Redesigning a minibinder for a bacterial metallopeptidase family protein

The target was a metallopeptidase family protein from bacteria.

Target sequence: MRVTDEEFELLVEEALDSIPEGFHKYLQEVAVDVEDMPDAAVCRDLKIRDPRTLLGLYHGTPLTKRHVEAPFRYPERIVLYKANIENMCRSRARMVEQIRKTVLHEVGHHFGLGERQLRELGY

Starting binder sequence: SEKEEKTKEFKDLIKKYEKYLTEEDIKEFNEQFEKVLNNATSILQIERIIHLIKMLIEKKKERQ

Here is the predicted structure of the unmutated complex.
Amino acid sequence: MRVTDEEFELLVEEALDSIPEGFHKYLQEVAVDVEDMPDAAVCRDLKIRDPRTLLGLYHGTPLTKRHVEAPFRYPERIVLYKANIENMCRSRARMVEQIRKTVLHEVGHHFGLGERQLRELGY
Amino acid sequence: SEKEEKTKEFKDLIKKYEKYLTEEDIKEFNEQFEKVLNNATSILQIERIIHLIKMLIEKKKERQ
């Protein structure tokens, strides 16, 4: 199911609003960006065999990769891959649910949780 | 230091709820906390893992 960029942004907002309160304060510093598809370079770096399977990607501030050790709170970023999410969802409601799961999964994993623990929390 | 205070907070949390946790749970939580502690660039990251572990403990407590 395809939606406009503007409609997709509304679905993202709806998904973020549905996230459990326990995560909200940590999401205040997380920027959510949207791209159509992952780049070939991203897939190569992550060793992704099929780029259509990548629904989101967490972009943390590199430890010192960008050089700056500034003790800051660079907004942590998640990129959602719109086309891949659209291709697997047949309704707006399913798309909202998938966006929510993708955000929580990427954020929770980055925060130090394993896959088993994410599933235990319902993500 | 703030790191030392957070380490005490984490250990107190585990001790408080240890009757709901298996030895494997405690080992896993300790390893996850230590990994975050050693790699953290801000106290927020340490507070965050403590909070998430507390949420996991609450889930385990509810299932008993």

All structures and binding effects were predicted from computer models of the interface, and none was measured.

The first step replaced two binder residues, F to Y at position 29 and R to M at position 63, and improved predicted binding. Either ring at position 29, in helix 2, only grazed target Q117, and neither residue at position 63 kept a contact. Binder H51 newly rested against target G22, but the contacts offered no clear explanation. Both replacements passed into the incumbent, the best design so far.

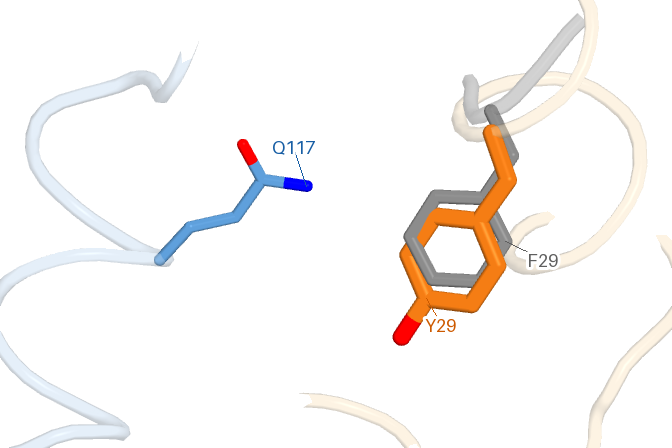
F to Y at position 29 near target Q117, with the old side chain gray, the new one orange and target residues blue. Here and below, any dashes link polar atoms that lie close in one sampled model; the discussion ignores those that don't recur across predictions.

Compared with the incumbent, the binder carrying E to Q at position 47 and H to L at position 51 showed a large loss of predicted affinity. In helix 3, binder E47 had formed a salt bridge with target K25, and binder H51 a hydrogen bond to the backbone of target G22. Glutamine lacks the charge and leucine the polar group, but the variant had no reliable bound structure in which to trace the damage. The pair was set aside.

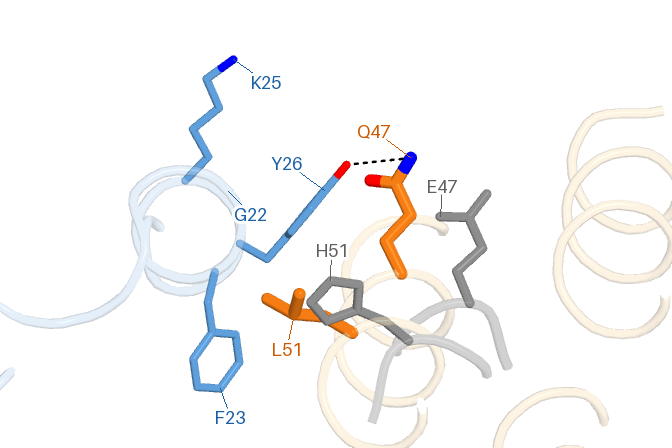
E to Q at position 47 and H to L at position 51, with target G22, F23, K25 and Y26.

With H to L at position 51 introduced alone, predicted affinity fell. Leucine lay against target G22 and F23 but gave up the histidine's hydrogen bond and its contact with target Y26. New contacts elsewhere, including binder V36 and Q45 against target F111, apparently did not compensate, and H51 stayed.

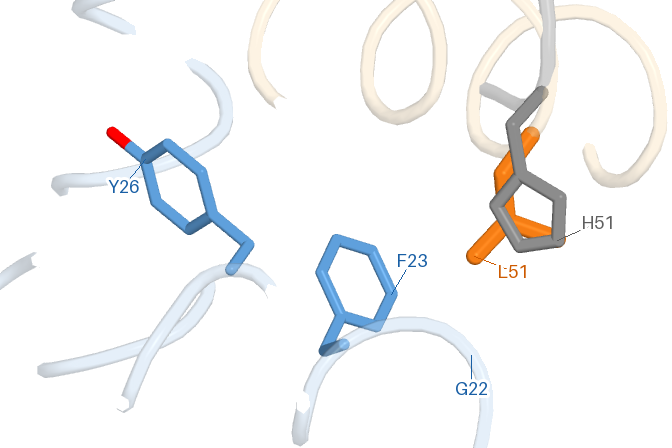
H to L at position 51, with target G22, F23 and Y26.

The likely effect of T to E at position 41 was that predicted binding became much weaker. Binder T41, in a loop, had only brushed target R73. Although a glutamate near an arginine might form a salt bridge, the variant could not be placed on the target with confidence. So light a contact did not explain the loss, and T41 was retained.

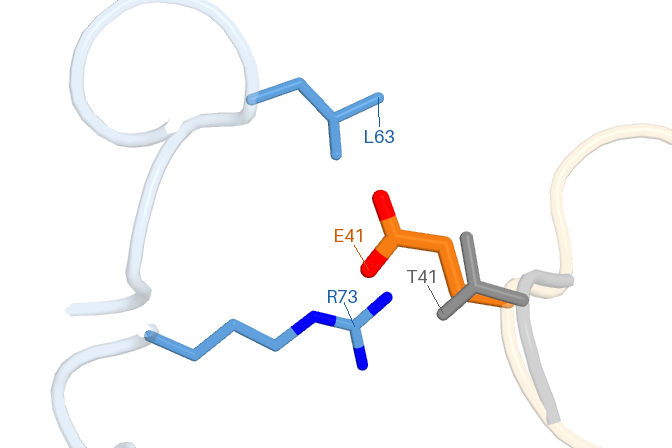
T to E at position 41, superimposed on the incumbent's pose, with target L63 and R73.

Combining H to L at position 51 with M to A at position 55 weakened predicted binding. Leucine touched target G22, F23 and Y26, again without the hydrogen bond. Binder M55 had leaned on target F23, whereas the short alanine merely skimmed target L121. Since the leucine had been unfavorable alone, the alanine's share was uncertain. Neither was kept.

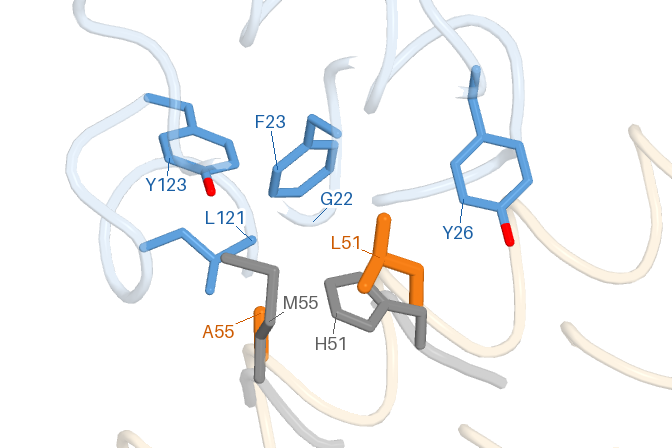
H to L at position 51 and M to A at position 55, with target G22, F23, Y26, L121 and Y123.

Relative to the incumbent, the binder with L to F at position 56 and K to N at position 60 lost much of its computed affinity. Binder L56, in helix 3, had nestled against target Q117 and L121, while binder K60 had paired with target E120. Added bulk, a missing salt bridge or both may have been responsible. No dependable complex emerged, and the pair was discarded.

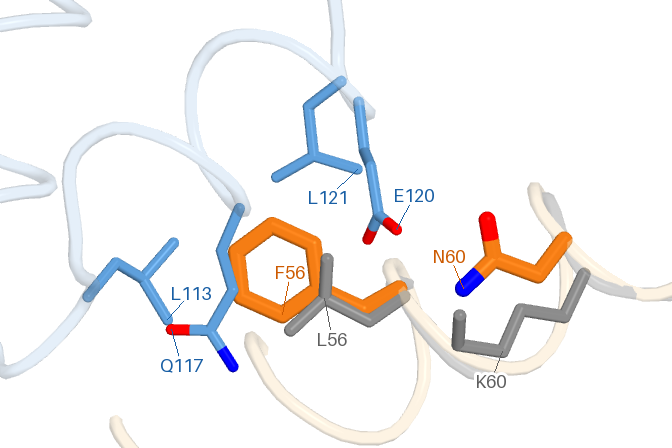
L to F at position 56 and K to N at position 60, overlaid on the incumbent's pose, with target L113, Q117, E120 and L121.

With H to N at position 51 and K to R at position 60 introduced, predicted affinity fell sharply. Asparagine can still donate a hydrogen bond and arginine is still positive, but their different shapes may have suited target G22 and E120 poorly. Binder K60 had also lain close to the like charge of target R116. The variant's placement was too uncertain to separate these possibilities, and the incumbent stood.

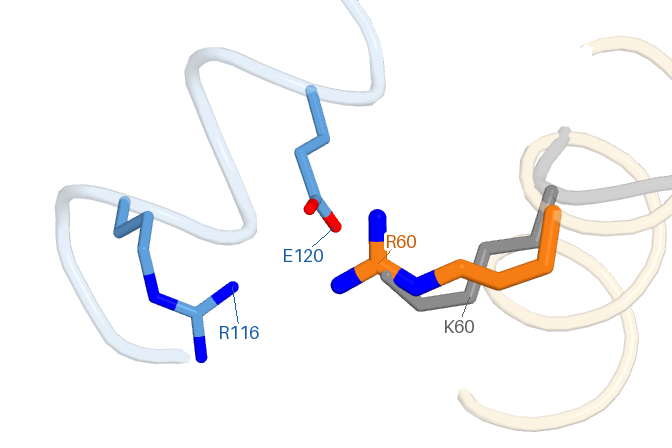
K to R at position 60, superimposed on the incumbent's pose, with target R116 and E120.

The expected effect of R to V at position 48 was much stronger binding. In helix 3, the arginine had lain against target Y26 and F111. Valine kept both contacts and added target F23, suggesting that this aromatic cluster preferred a compact nonpolar group to a long charged one, which is costly to bury.

Contacts also shifted elsewhere. Binder V36 met target F111, and binder E28 and N39 gained hydrogen bonds to target Q117 and the backbone of target L63, respectively. Binder I49 left target G112, while binder H51 lost both its hydrogen bond to target G22 and its contact with target Y26. This design became the incumbent.

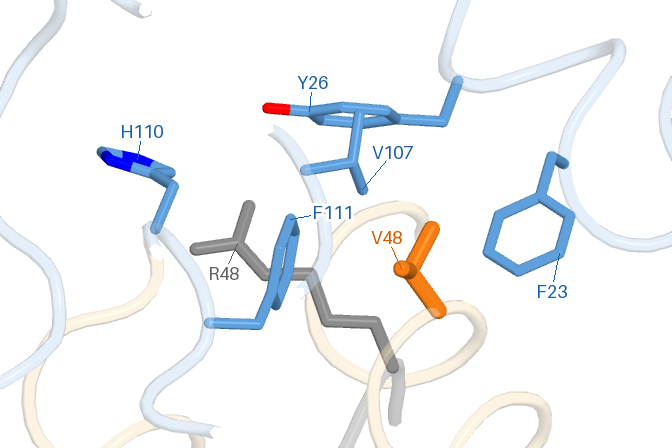
R to V at position 48, with target F23, Y26, V107, H110 and F111.

The replacement of E to K at position 28 had essentially no effect on predicted binding. Binder E28, in helix 2, had made a salt bridge with target R116 and a hydrogen bond to target Q117, whereas lysine scarcely reached the latter. Such polar pairs may have been worth little because water competes for the same groups. E28 remained.

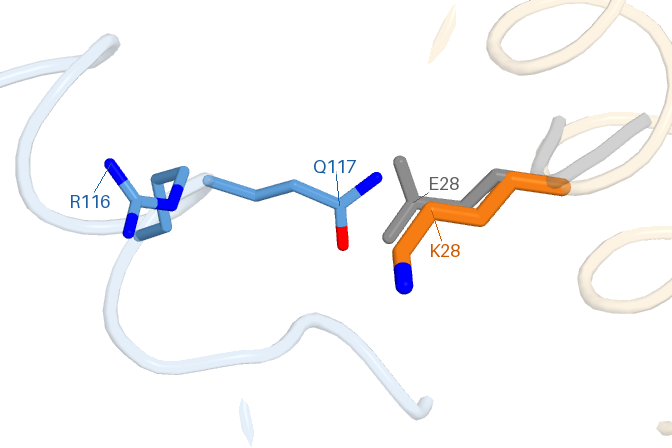
E to K at position 28, with target R116 and Q117.

Against the incumbent, the binder carrying E to N at position 28 showed about the same modelled affinity. The shorter, neutral asparagine made no lasting contact with the target, supporting the inference that this position contributed little. It was not adopted.

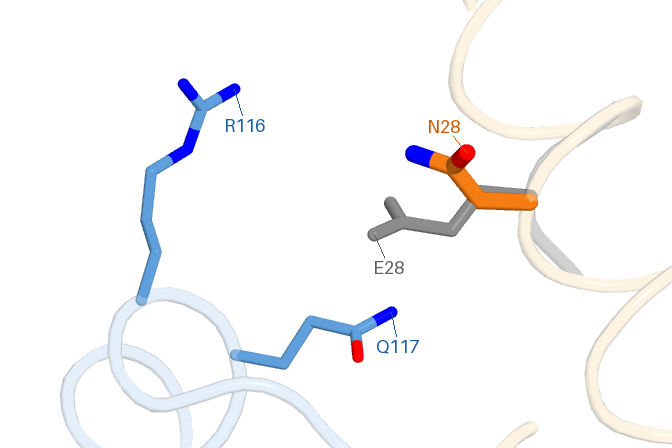
E to N at position 28, with target R116 and Q117.

With L to F at position 56 introduced alone, computed affinity dropped steeply. The ring met the same target residues as leucine: L113, Q117 and L121. However, binder Q32 lost its hydrogen bond to the backbone of target G112, binder K59 left target L121, and binder M55 traded target Y123 for L121. The larger side chain probably disturbed the fit around it, and L56 was kept.

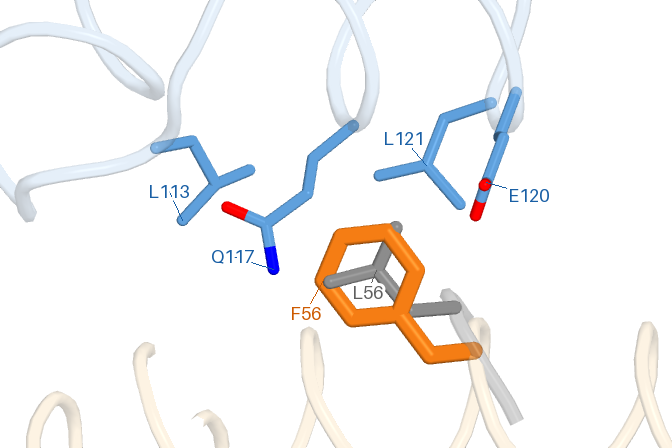
L to F at position 56, with target L113, Q117, E120 and L121.

The effect of V to F at position 48 with K to F at position 59 was that modelled binding became far weaker. Valine had fitted among target F23, Y26 and F111, and the lysine had rested on target L121. A ring at position 48 may have overfilled the aromatic cluster, but no trustworthy complex was obtained and neither replacement was tried alone. Both were dropped.

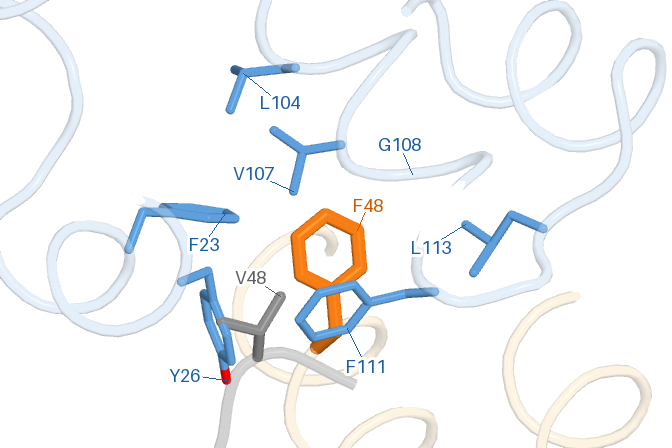
V to F at position 48, with target F23, Y26, L104, V107, G108, F111 and L113.

The replacement of H to L at position 51, now made alongside V48, improved predicted binding. Both side chains touched target G22 and F23. In the R48 design, leucine had cost a hydrogen bond, but here that bond was already gone, so it plausibly just offered a more hydrophobic surface to a nonpolar patch. The value of a replacement thus depended on its neighbors, and L51 joined the incumbent.

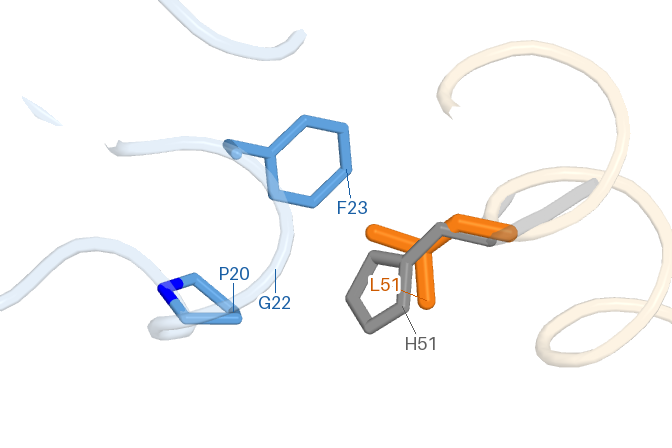
H to L at position 51, with target P20, G22 and F23.

Compared with this incumbent, the binder carrying E to Q at position 28 and I to D at position 49 showed a large loss of expected affinity. Binder E28 had hydrogen-bonded to target Q117, and binder I49 had sat against target F111. The variant found no convincing binding position and was rejected. Because position 28 had tolerated other replacements, a charge beside the target's ring was the likelier cause, though it was not isolated.

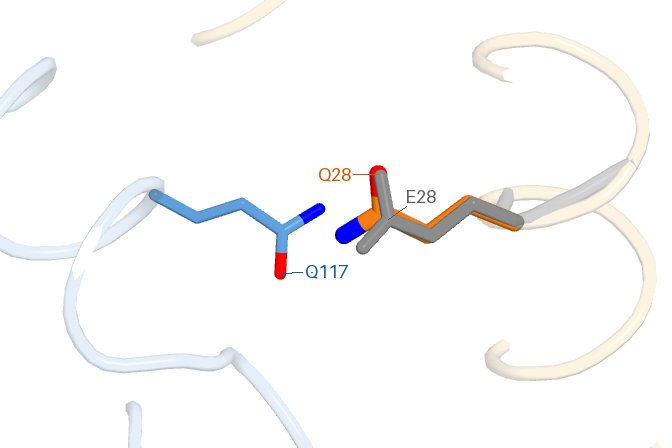
E to Q at position 28, overlaid on the incumbent's pose, with target Q117.

With K to H at position 59 introduced, predicted affinity held roughly steady. Late in helix 3, histidine exchanged the lysine's contact with target L121 for packing against target E120 and a hydrogen bond to its backbone. The trade seemed even, and K59 stayed.

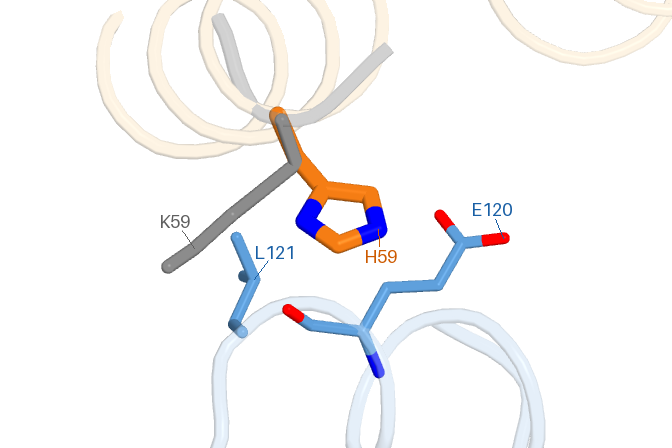
K to H at position 59, with target E120 and L121.

The effect of L to V at position 56 with K to G at position 60 was that computed binding became much weaker. Valine has less reach toward target L113, Q117 and L121, while glycine cannot form the salt bridge with target E120 and tends to destabilize helices. Either could have mattered, as the bound arrangement was left unresolved. The incumbent was unchanged.

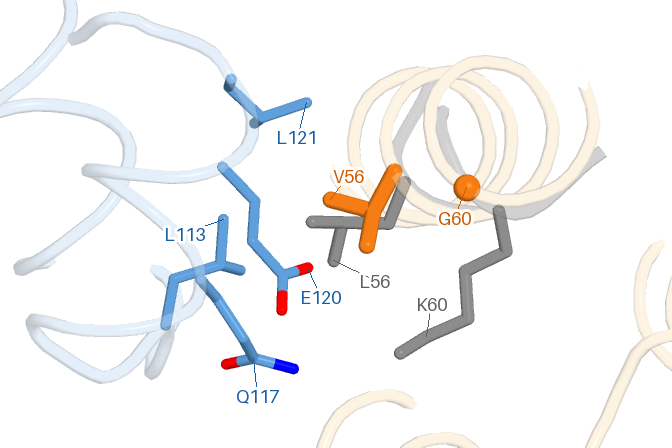
L to V at position 56 and K to G at position 60, superimposed on the incumbent's pose, with target L113, Q117, E120 and L121.

The best design overall carried Y29, V48, L51 and M63. Its interface was modelled with confidence, and it was predicted to bind far better than the starting design.

Final binder sequence: SEKEEKTKEFKDLIKKYEKYLTEEDIKEYNEQFEKVLNNATSILQIEVIILLIKMLIEKKKEMQ

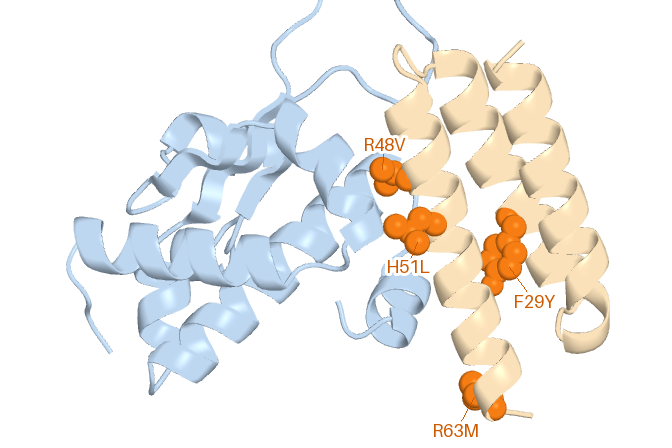
The whole final complex, with the target pale blue, the binder pale orange and the side chains that differ from the start as orange spheres.

The predictions favored a binder whose helix 3 presented an aliphatic face to the target's aromatic and leucine side chains. A compact valine at position 48, among target F23, Y26 and F111, gave the largest gain, and leucine at position 51 helped only once that valine was present. Binder I49, L52 and M55 extended the face over target F23, F111, L113 and Y123, and leucine suited position 56, against target L113, Q117 and L121.

Around this core, the favored design kept hydrogen bonds from binder Q32, N39 and T41 and a salt bridge from binder K60 to target E120, while position 28 tolerated other polar residues and position 59 accepted histidine. The predictions argued against arginine at position 48, phenylalanine at position 56 and glutamate at position 41. On the weaker evidence of paired replacements, they also discouraged a large ring at position 48, a negative charge at position 49 and the removal of binder E47 or K60.